# Side-chain changes in a minibinder against a Coxiellaceae DNA methyltransferase

The site on O6-methylguanine-DNA methyltransferase from Coxiellaceae posed a mixed chemical problem. Acidic and nonpolar side chains lay together along a helix and the following loop, so a binder had to cover hydrophobic surface beside carboxylates that are costly to strip of water.

Target sequence: MSDAVCYQATVSTPVGKIGVRTSDDHLLGIDYLYDDSILVKPKTILAKETVEQLLCYFADPEFPFEIPIALGLTPFQETVLNALRTIPVGTTRTYAQLAEQLDTRARPIGNACRKNPIPIIIPCHRVVAATHLGGYSSATKGKLLAVKQWLLQHESASFESNLGEKLKKTK

Starting minibinder, 84 residues: MSEEEVMRLEVLDFVERWLKENGKEEVRAKVRIVPPKSEDENYKGKVYLILNYTAPVAVIEFKNFGELEKVLEKVLEFMKEVLQ

Predicted structure:
């Protein structure tokens, strides 16, 4: 009975099906779903608003999300995720840059990013590794890395310009 | 055709196709306005026209209130033709 995640909405997007979890008053989570997941019409006003804003973002990467969010994470993890929300569209930060900004180390930043319950809207995809800018050689790439690359490309040539300077590949 | 005439035609065509594909007789429209972040900068505001809970059918930039008024007048004229 408690094994299933209850979505207040699901929606098809260019990066696949997405599930939206809300309380009455706050967005709680966004999950990437399998292709065979059942589509669910928005059940609440907040779920409808969240879906609409997501679709606006996919139509225009400069769309500024305005959704009340509740994270339910440690104070440190929430501090990290709130700092991510200040990274402008079309730009990136390295884990080291965020660590310096928050007076901490890069690994706790990475751990907090992996715990992000609300991807896309809290833009953990805009955080990159400096040494991994040329590290596309990893055989462990998954669907989430492909989504990250899609989102970054969707957001601007500005990211591609900055990343291109740092991404020097030998092929 | 002017850019405004092209935008008007594209929105009408989408609404007609959407109604046929979805079997609905009622069209619901929403206009979402995102203002410029700073009046002293060249940051542009945007108008999103959304029909029947879909992705925006149009995203239109504006730099100032005068441009916004012009865009909204055209959107309203269009919506009166479609939603009546």
């Amino acid at each position: 009975m408690s094994d299933a995640v209850c979505y207040q909405a699901t929606v098809s997007t260019p990066v696949g099906k997405i599930g939206v979890r809300t309380s009455d008053d706050h967005l709680l989570g966004i999950d990437y779903l399998y292709d065979d997941s059942i589509l669910v019409k928005p059940k609440t006003i907040l779920a409808k608003e969240t879906v609409e804003q997501l679709l606006c973002y996919f139509a225009d990467p400069e769309f500024p999300f305005e959704i009340p969010i509740a994270l339910g994470l440690t104070p440190f993890q929430e501090t990290v995720l709130n700092a991510l929300r200040t990274i402008p569209v079309g730009t990136t930060r390295t884990y080291a840059q965020l660590a310096e900004q928050l007076d901490t180390r890069a690994r706790p930043i990475g751990n907090a990013c992996r715990k992000n319950p609300i991807p896309i809207i809290i833009p953990c995809h805009r955080v990159v590794a400096a040494t991994h800018l040329g590290g596309y050689s990893s055989a462990t790439k998954g669907k989430l890395l492909a989504v990250k690359q899609w989102l970054l490309q969707h957001e601007s040539a500005s990211f591609e310009s900055n990343l291109g300077e740092k991404l020097k590949k030998t092929k | 055709m002017s850019e405004e005439e092209v935008m008007r035609l594209e929105v009408l065509d989408f609404v007609e196709r959407w109604l046929k594909e979805n079997g609905k007789e009622e069209v619901r429209a929403k206009v979402r306005i995102v203002p410029p972040k700073s009046e002293d900068e060249n940051y542009k505001g945007k108008v999103y026209l959304i029909l029947n809970y879909t992705a925006p059918v149009a995203v239109i930039e504006f730099k100032n209130f005068g441009e916004l008024e012009k865009v909204l007048e055209k959107v309203l004229e269009f919506m009166k033709e479609v939603l009546q």

The structures and binding effects described here, however plausible, were computed and not measured.

In the starting model, binder Lys30 and Arg32 formed salt bridges with target Glu49 and Glu52, while binder Lys46 paired with target Asp60 and Glu62. Between these groups, binder Tyr48 lay against target Cys56 and Phe63. Each mutant was compared with its parent, the best design up to that point.

## K30E+R32H

K30E+R32H was predicted to weaken binding. Both original residues, on the binder's first strand, had paired with target Glu49 and Glu52, and the mutant could not be placed reliably. A carboxylate facing those glutamates may have been repelled, although neither change was tested alone.

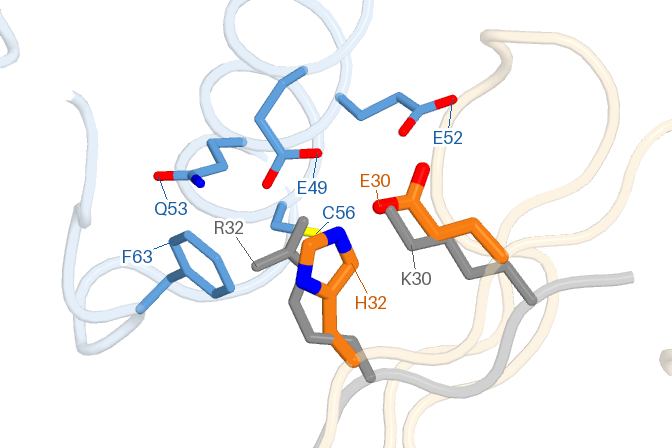
K30E+R32H near target Glu49, Glu52 and Phe63, with old side chains gray, new ones orange and target residues blue. In every panel, a dashed line is a polar contact in that particular model; only those that persist from model to model count as bonds in the text.

## V34L+K46Q

V34L+K46Q was predicted to be strongly deleterious. Binder Val34 had rested on target Pro64, and Lys46, on the second strand, had bridged to target Asp60 and Glu62. No dependable complex emerged, perhaps because of the lost charge, the larger leucine or both.

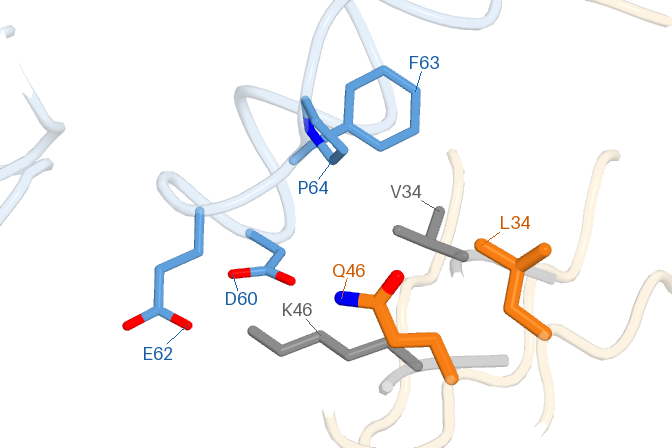
V34L+K46Q overlaid on the parent's pose, with target Asp60, Glu62, Phe63 and Pro64.

## R32S+P56E

The predicted effect of R32S+P56E was neutral, and the parent was retained. Neither new side chain held a steady contact, whereas Arg32 had formed salt bridges and Pro56 had covered target Cys56 and Ala59. The binder shifted, bringing its Val57 onto target Leu55, Cys56 and Ala59, which may have offset the losses.

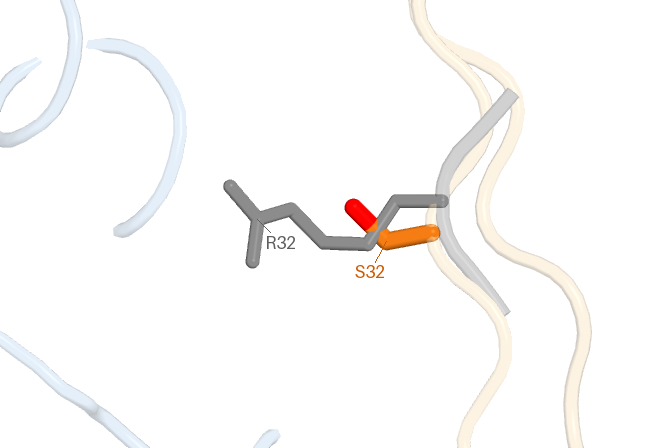
R32S with the parent overlaid on the new pose and no target residue near enough to draw.

## R32N+K46F

Binding was predicted to weaken with R32N+K46F. These changes removed positive charges facing both acidic patches of the target, Glu49/Glu52 and Asp60/Glu62, and left the binder's placement uncertain. The previous mutant had tolerated losing Arg32, which pointed tentatively to Lys46.

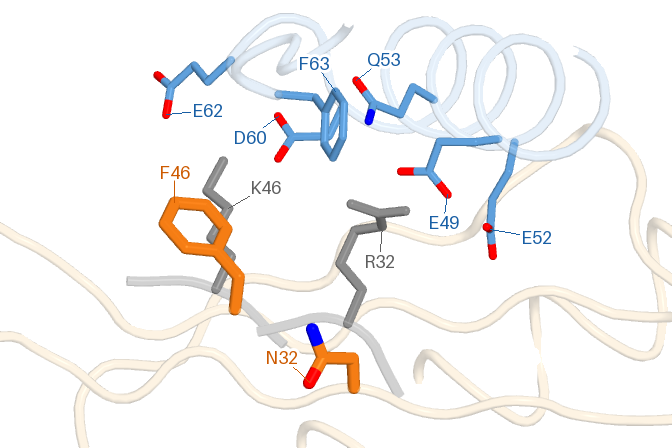
R32N+K46F overlaid on the parent's pose, with target Glu49, Glu52, Asp60 and Glu62.

## Y48D+A55S

Y48D+A55S was predicted to weaken binding greatly. Binder Tyr48 had packed against target Cys56, Asp60 and Phe63 and hydrogen-bonded to Asp60, while binder Ala55 only grazed target Leu55. The mutant had no reliable pose, plausibly because a short acid had replaced the ring beside a target carboxylate, though A55S may have contributed.

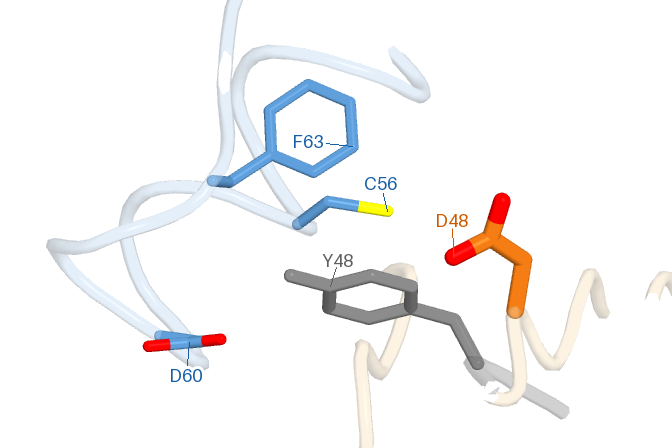
Y48D overlaid on the parent's pose, with target Cys56, Asp60 and Phe63.

## Y48L

Y48L was predicted to be deleterious. Leucine kept this second-strand position nonpolar but lacked both the ring and the hydroxyl, and no well-defined complex resulted. Hydrophobicity alone appeared insufficient against target Cys56, Asp60 and Phe63.

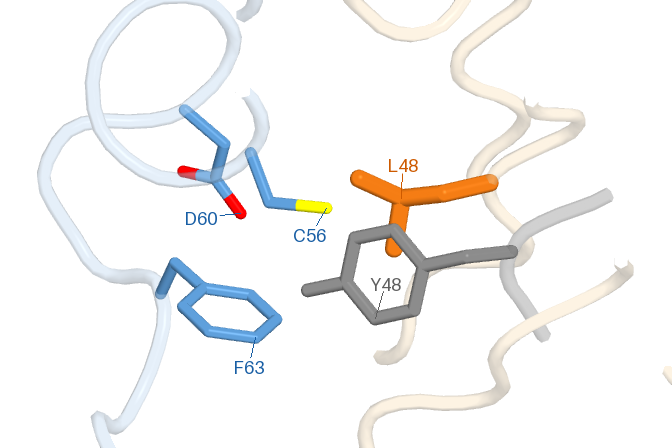
Y48L beside target Cys56, Asp60 and Phe63.

## K46E+A55Y

For K46E+A55Y, the prediction was weaker binding. The first change reversed the charge facing target Asp60 and Glu62, and the second put a large ring in the binder loop near target Leu55. Repulsion or crowding could have been responsible, but the pose was too uncertain to tell.

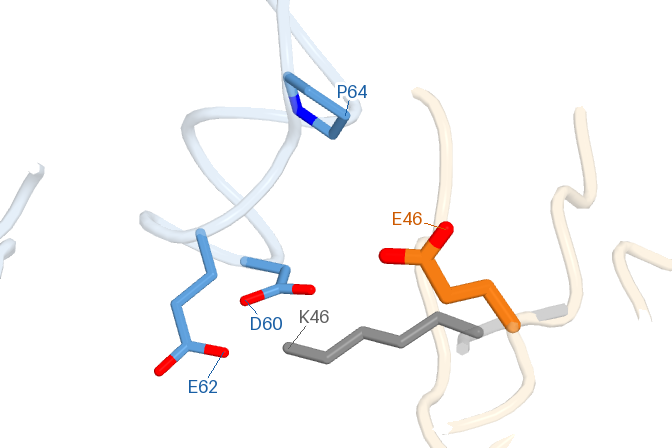
K46E overlaid on the parent's pose, with target Asp60, Glu62 and Pro64.

## Y48F

Y48F was predicted to be neutral and was not carried forward. Phenylalanine lost the hydrogen bond but still covered target Cys56, Asp60 and Phe63, while binder Val34 and Pro56 gained packing on target Phe63 and Leu55, respectively. Together with Y48L, this suggested that the flat aromatic ring mattered more than the hydroxyl.

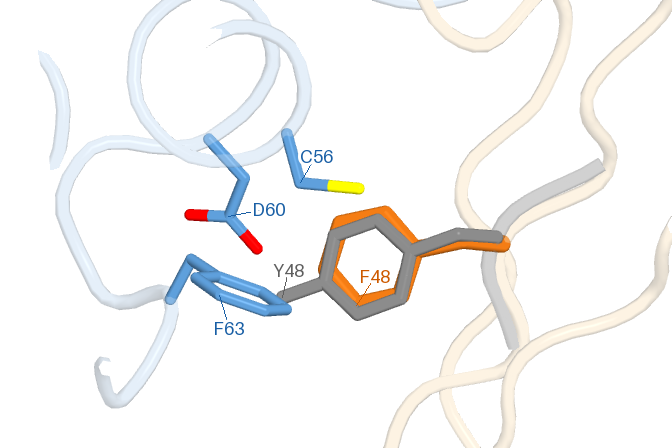
Y48F with the parent overlaid on the new pose, beside target Cys56, Asp60 and Phe63.

## Y53Q+A55V

Y53Q+A55V was predicted to strengthen binding greatly, and this mutant became the parent. In the binder loop, Tyr53 had simply leaned on target Lys48. Gln53 packed against target Lys48 and Glu52 and hydrogen-bonded to Glu52 and the Lys48 backbone, a role suited to its flexible amide. Val55, like alanine, only brushed target Leu55.

The binder also shifted: its Ile50 reached target Cys56, and its Val57 met target Leu55 and Ala59. Binder Arg32 lost its bridge to Glu52, and Pro56 left Cys56 and Ala59. This mutant alone could not apportion the gain between the changes.

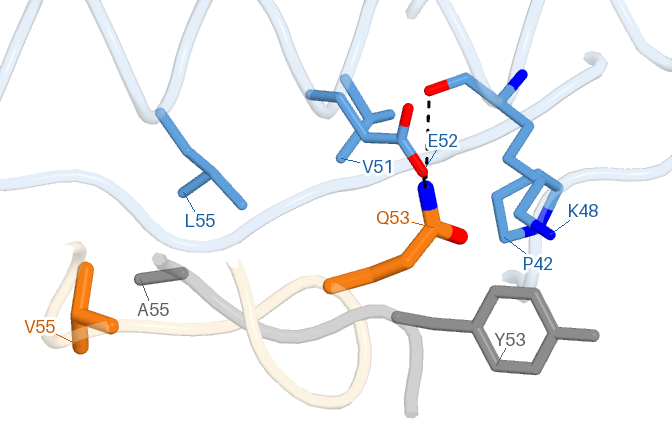
Y53Q+A55V beside target Lys48, Val51, Glu52 and Leu55.

## V57A

A strongly deleterious effect was predicted for V57A. Val57, on the binder's third strand, had packed against target Leu55 and Ala59, which alanine scarcely reached. The shorter side chain probably left this nonpolar patch poorly covered.

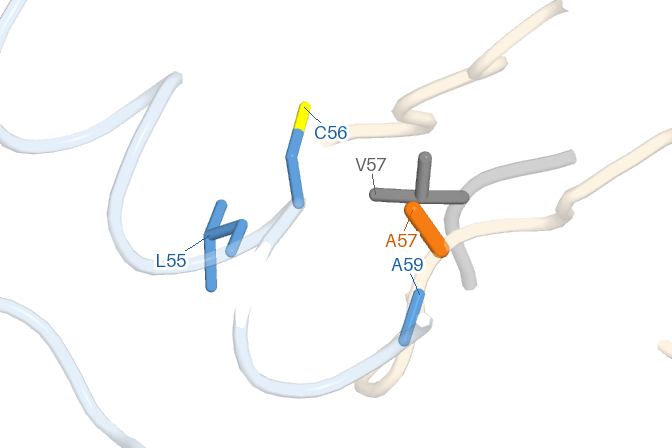
V57A beside target Leu55, Cys56 and Ala59.

## K30Q

K30Q was predicted to be beneficial and was kept. Glutamine exchanged the salt bridges to target Glu49 and Glu52 for a hydrogen bond to Glu52. Binder Arg32 regained its bridge to Glu52, although binder Ile50 lost contact with target Cys56. A neutral donor may have shared the glutamate with Arg32 more readily than another cation did.

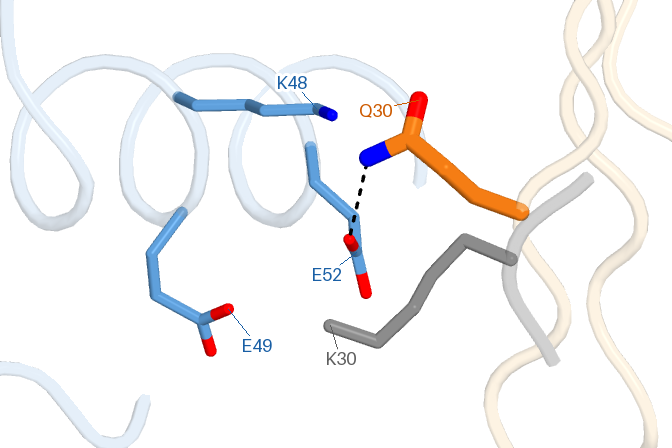
K30Q beside target Lys48, Glu49 and Glu52.

## V57I

V57I was predicted to strengthen binding and joined the parent. Unlike valine, which had lain on target Leu55 and Ala59, isoleucine made no persistent contact. Instead, binder Val55 settled onto target Phe58 and Ala59, and binder Arg32 onto target Cys56. The benefit thus seemed indirect, perhaps arising from repositioning of the adjacent loop.

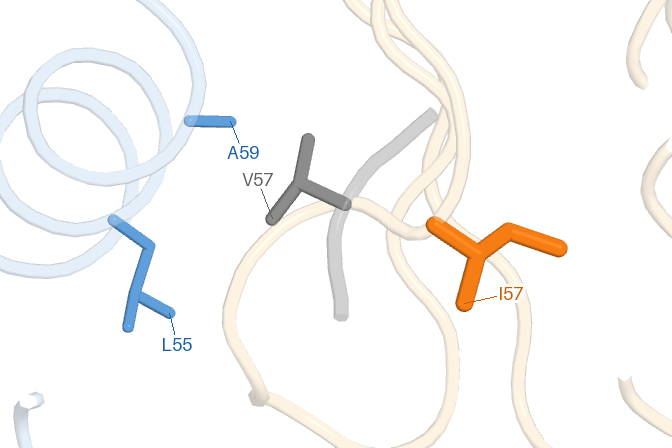
V57I beside target Leu55 and Ala59.

## Q53Y+I57V

The double reversion Q53Y+I57V was predicted to weaken binding sharply. In this parent, Gln53 only skimmed target Val11, Lys48, Val51 and Leu55. Tyrosine packed on Lys48, and position 57 remained without steady contact. Binder Arg32 and Val34 lost their packing on target Cys56 and Phe63, respectively, suggesting that the cost spread to the first strand.

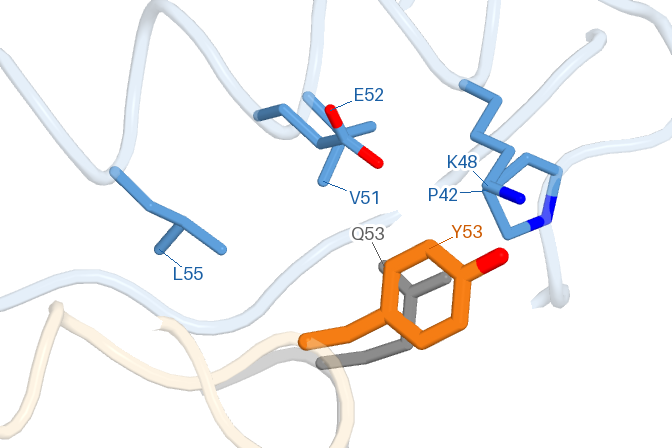
Q53Y beside target Lys48, Val51, Glu52 and Leu55.

## N42S+V59G

N42S+V59G was predicted to be highly deleterious. Binder Asn42, in a loop, had no lasting target contact, whereas Val59 lay against target Asp60. The mutant could not be positioned with confidence. Glycine removed that packing side chain and may have loosened the third strand, but an effect of N42S was not excluded.

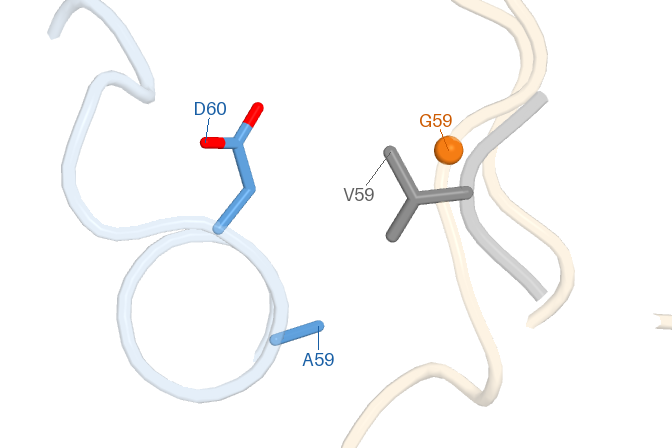
V59G beside target Ala59 and Asp60.

## Q53Y

On its own, Q53Y was predicted to weaken binding greatly, and no trustworthy pose was found. This isolated a preference for glutamine over tyrosine in this parent. The light contacts of Gln53 around target Lys48 and Val51 did not explain so large an effect, though the rigid ring may have fitted poorly.

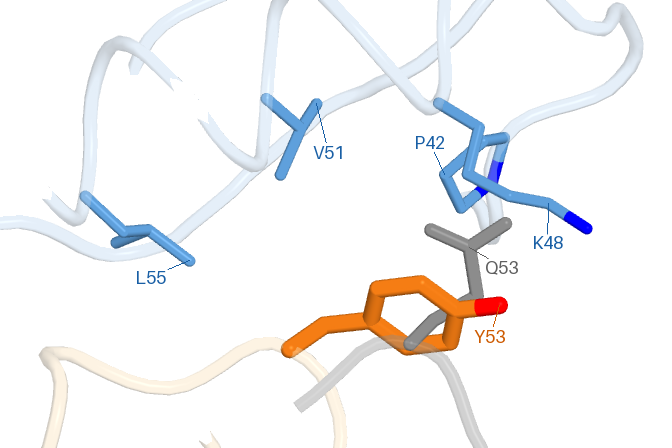
Q53Y beside target Pro42, Lys48, Val51 and Leu55.

## G66S

The prediction for G66S was strongly deleterious. Neither residue at this binder loop position engaged the target steadily, yet the pose moved and binder Lys46 gained a bridge to target Glu62. The contacts did not account for the loss; the loop may have needed a backbone conformation that favors glycine.

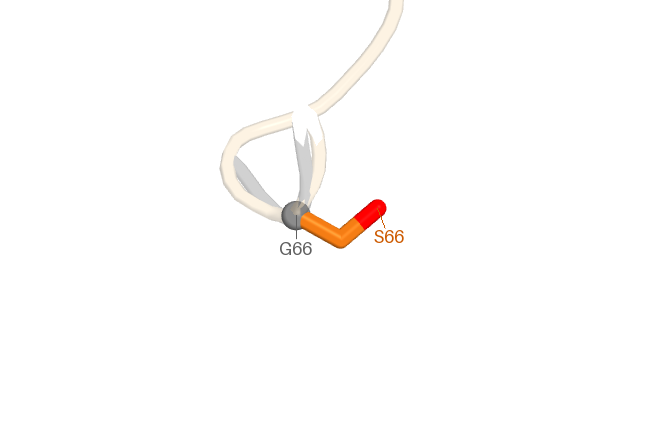
G66S with the parent overlaid on the new pose and no target residue near enough to draw.

## R8K

R8K was predicted to weaken binding substantially. Neither side chain, on the binder's first helix, maintained a target contact. The pose shifted, separating binder Arg32 from target Gln53 and Cys56 and binder Val34 from target Phe63, while binder Lys46 paired with target Glu62. How the change caused this movement was unclear.

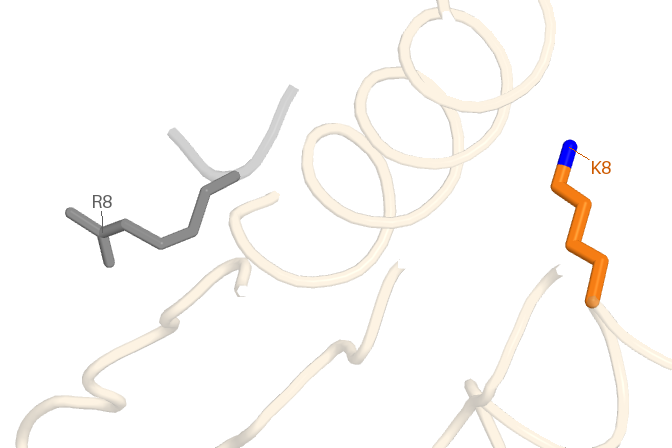
R8K with the parent overlaid on the new pose and no target residue within drawing range.

## P56Y

Much weaker binding was predicted for P56Y. Binder Pro56 had covered target Leu55, Cys56 and Ala59, but in the shifted complex tyrosine lay against target Lys171 instead. Binder Arg32 and Val34 lost the same packing as in R8K. New contacts from binder Lys46, Ile50 and Ile57 apparently did not compensate.

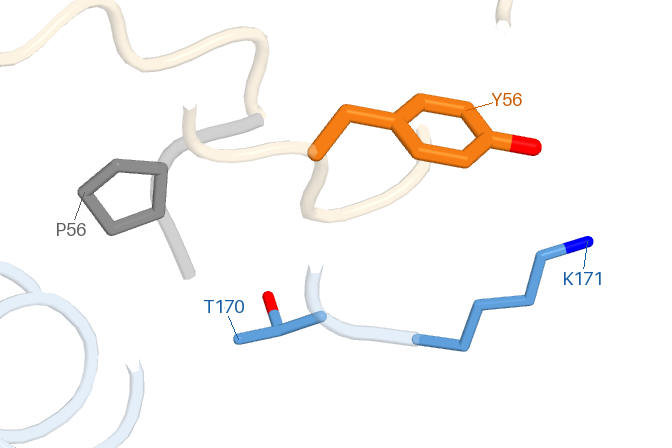
P56Y with the parent overlaid on the new pose, beside target Thr170 and Lys171.

## K30Q+Y53Q+A55V+V57I

The best design carried K30Q+Y53Q+A55V+V57I. It had a confidently modelled interface and was predicted to bind far more strongly than the start.

Final sequence: MSEEEVMRLEVLDFVERWLKENGKEEVRAQVRIVPPKSEDENYKGKVYLILNQTVPIAVIEFKNFGELEKVLEKVLEFMKEVLQ

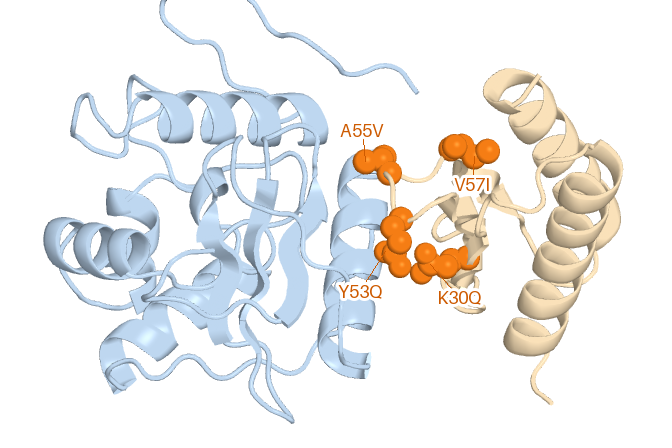
The final complex, with the target pale blue, the binder pale orange and side chains that differ from the start as orange spheres.

The predictions favored an aromatic ring at binder position 48, over target Cys56 and Phe63, with compact nonpolar residues around it. Binder Val34 covered target Phe63 and Pro64, Val55 met Pro14, Phe58 and Ala59, and Pro56 covered Leu55, Cys56 and Ala59. Binder Ile50 and Val59 rested on target Glu52 and Asp60, respectively. At position 57, isoleucine was preferred to valine, and valine to alanine.

Toward the acids, the favored design mixed charges with amides: binder Arg32 faced target Glu49 and Glu52, Lys46 faced Asp60, and glutamine was preferred at positions 30 and 53. Every mutant lacking Lys46 fared worse, although each carried another change.

The predictions disfavored leucine at binder position 48, tyrosine at 53 or 56 and, on evidence from paired changes only, acids at 30, 46 or 48. They also favored keeping binder Arg8 and Gly66, where even conservative changes away from the interface were predicted to be costly.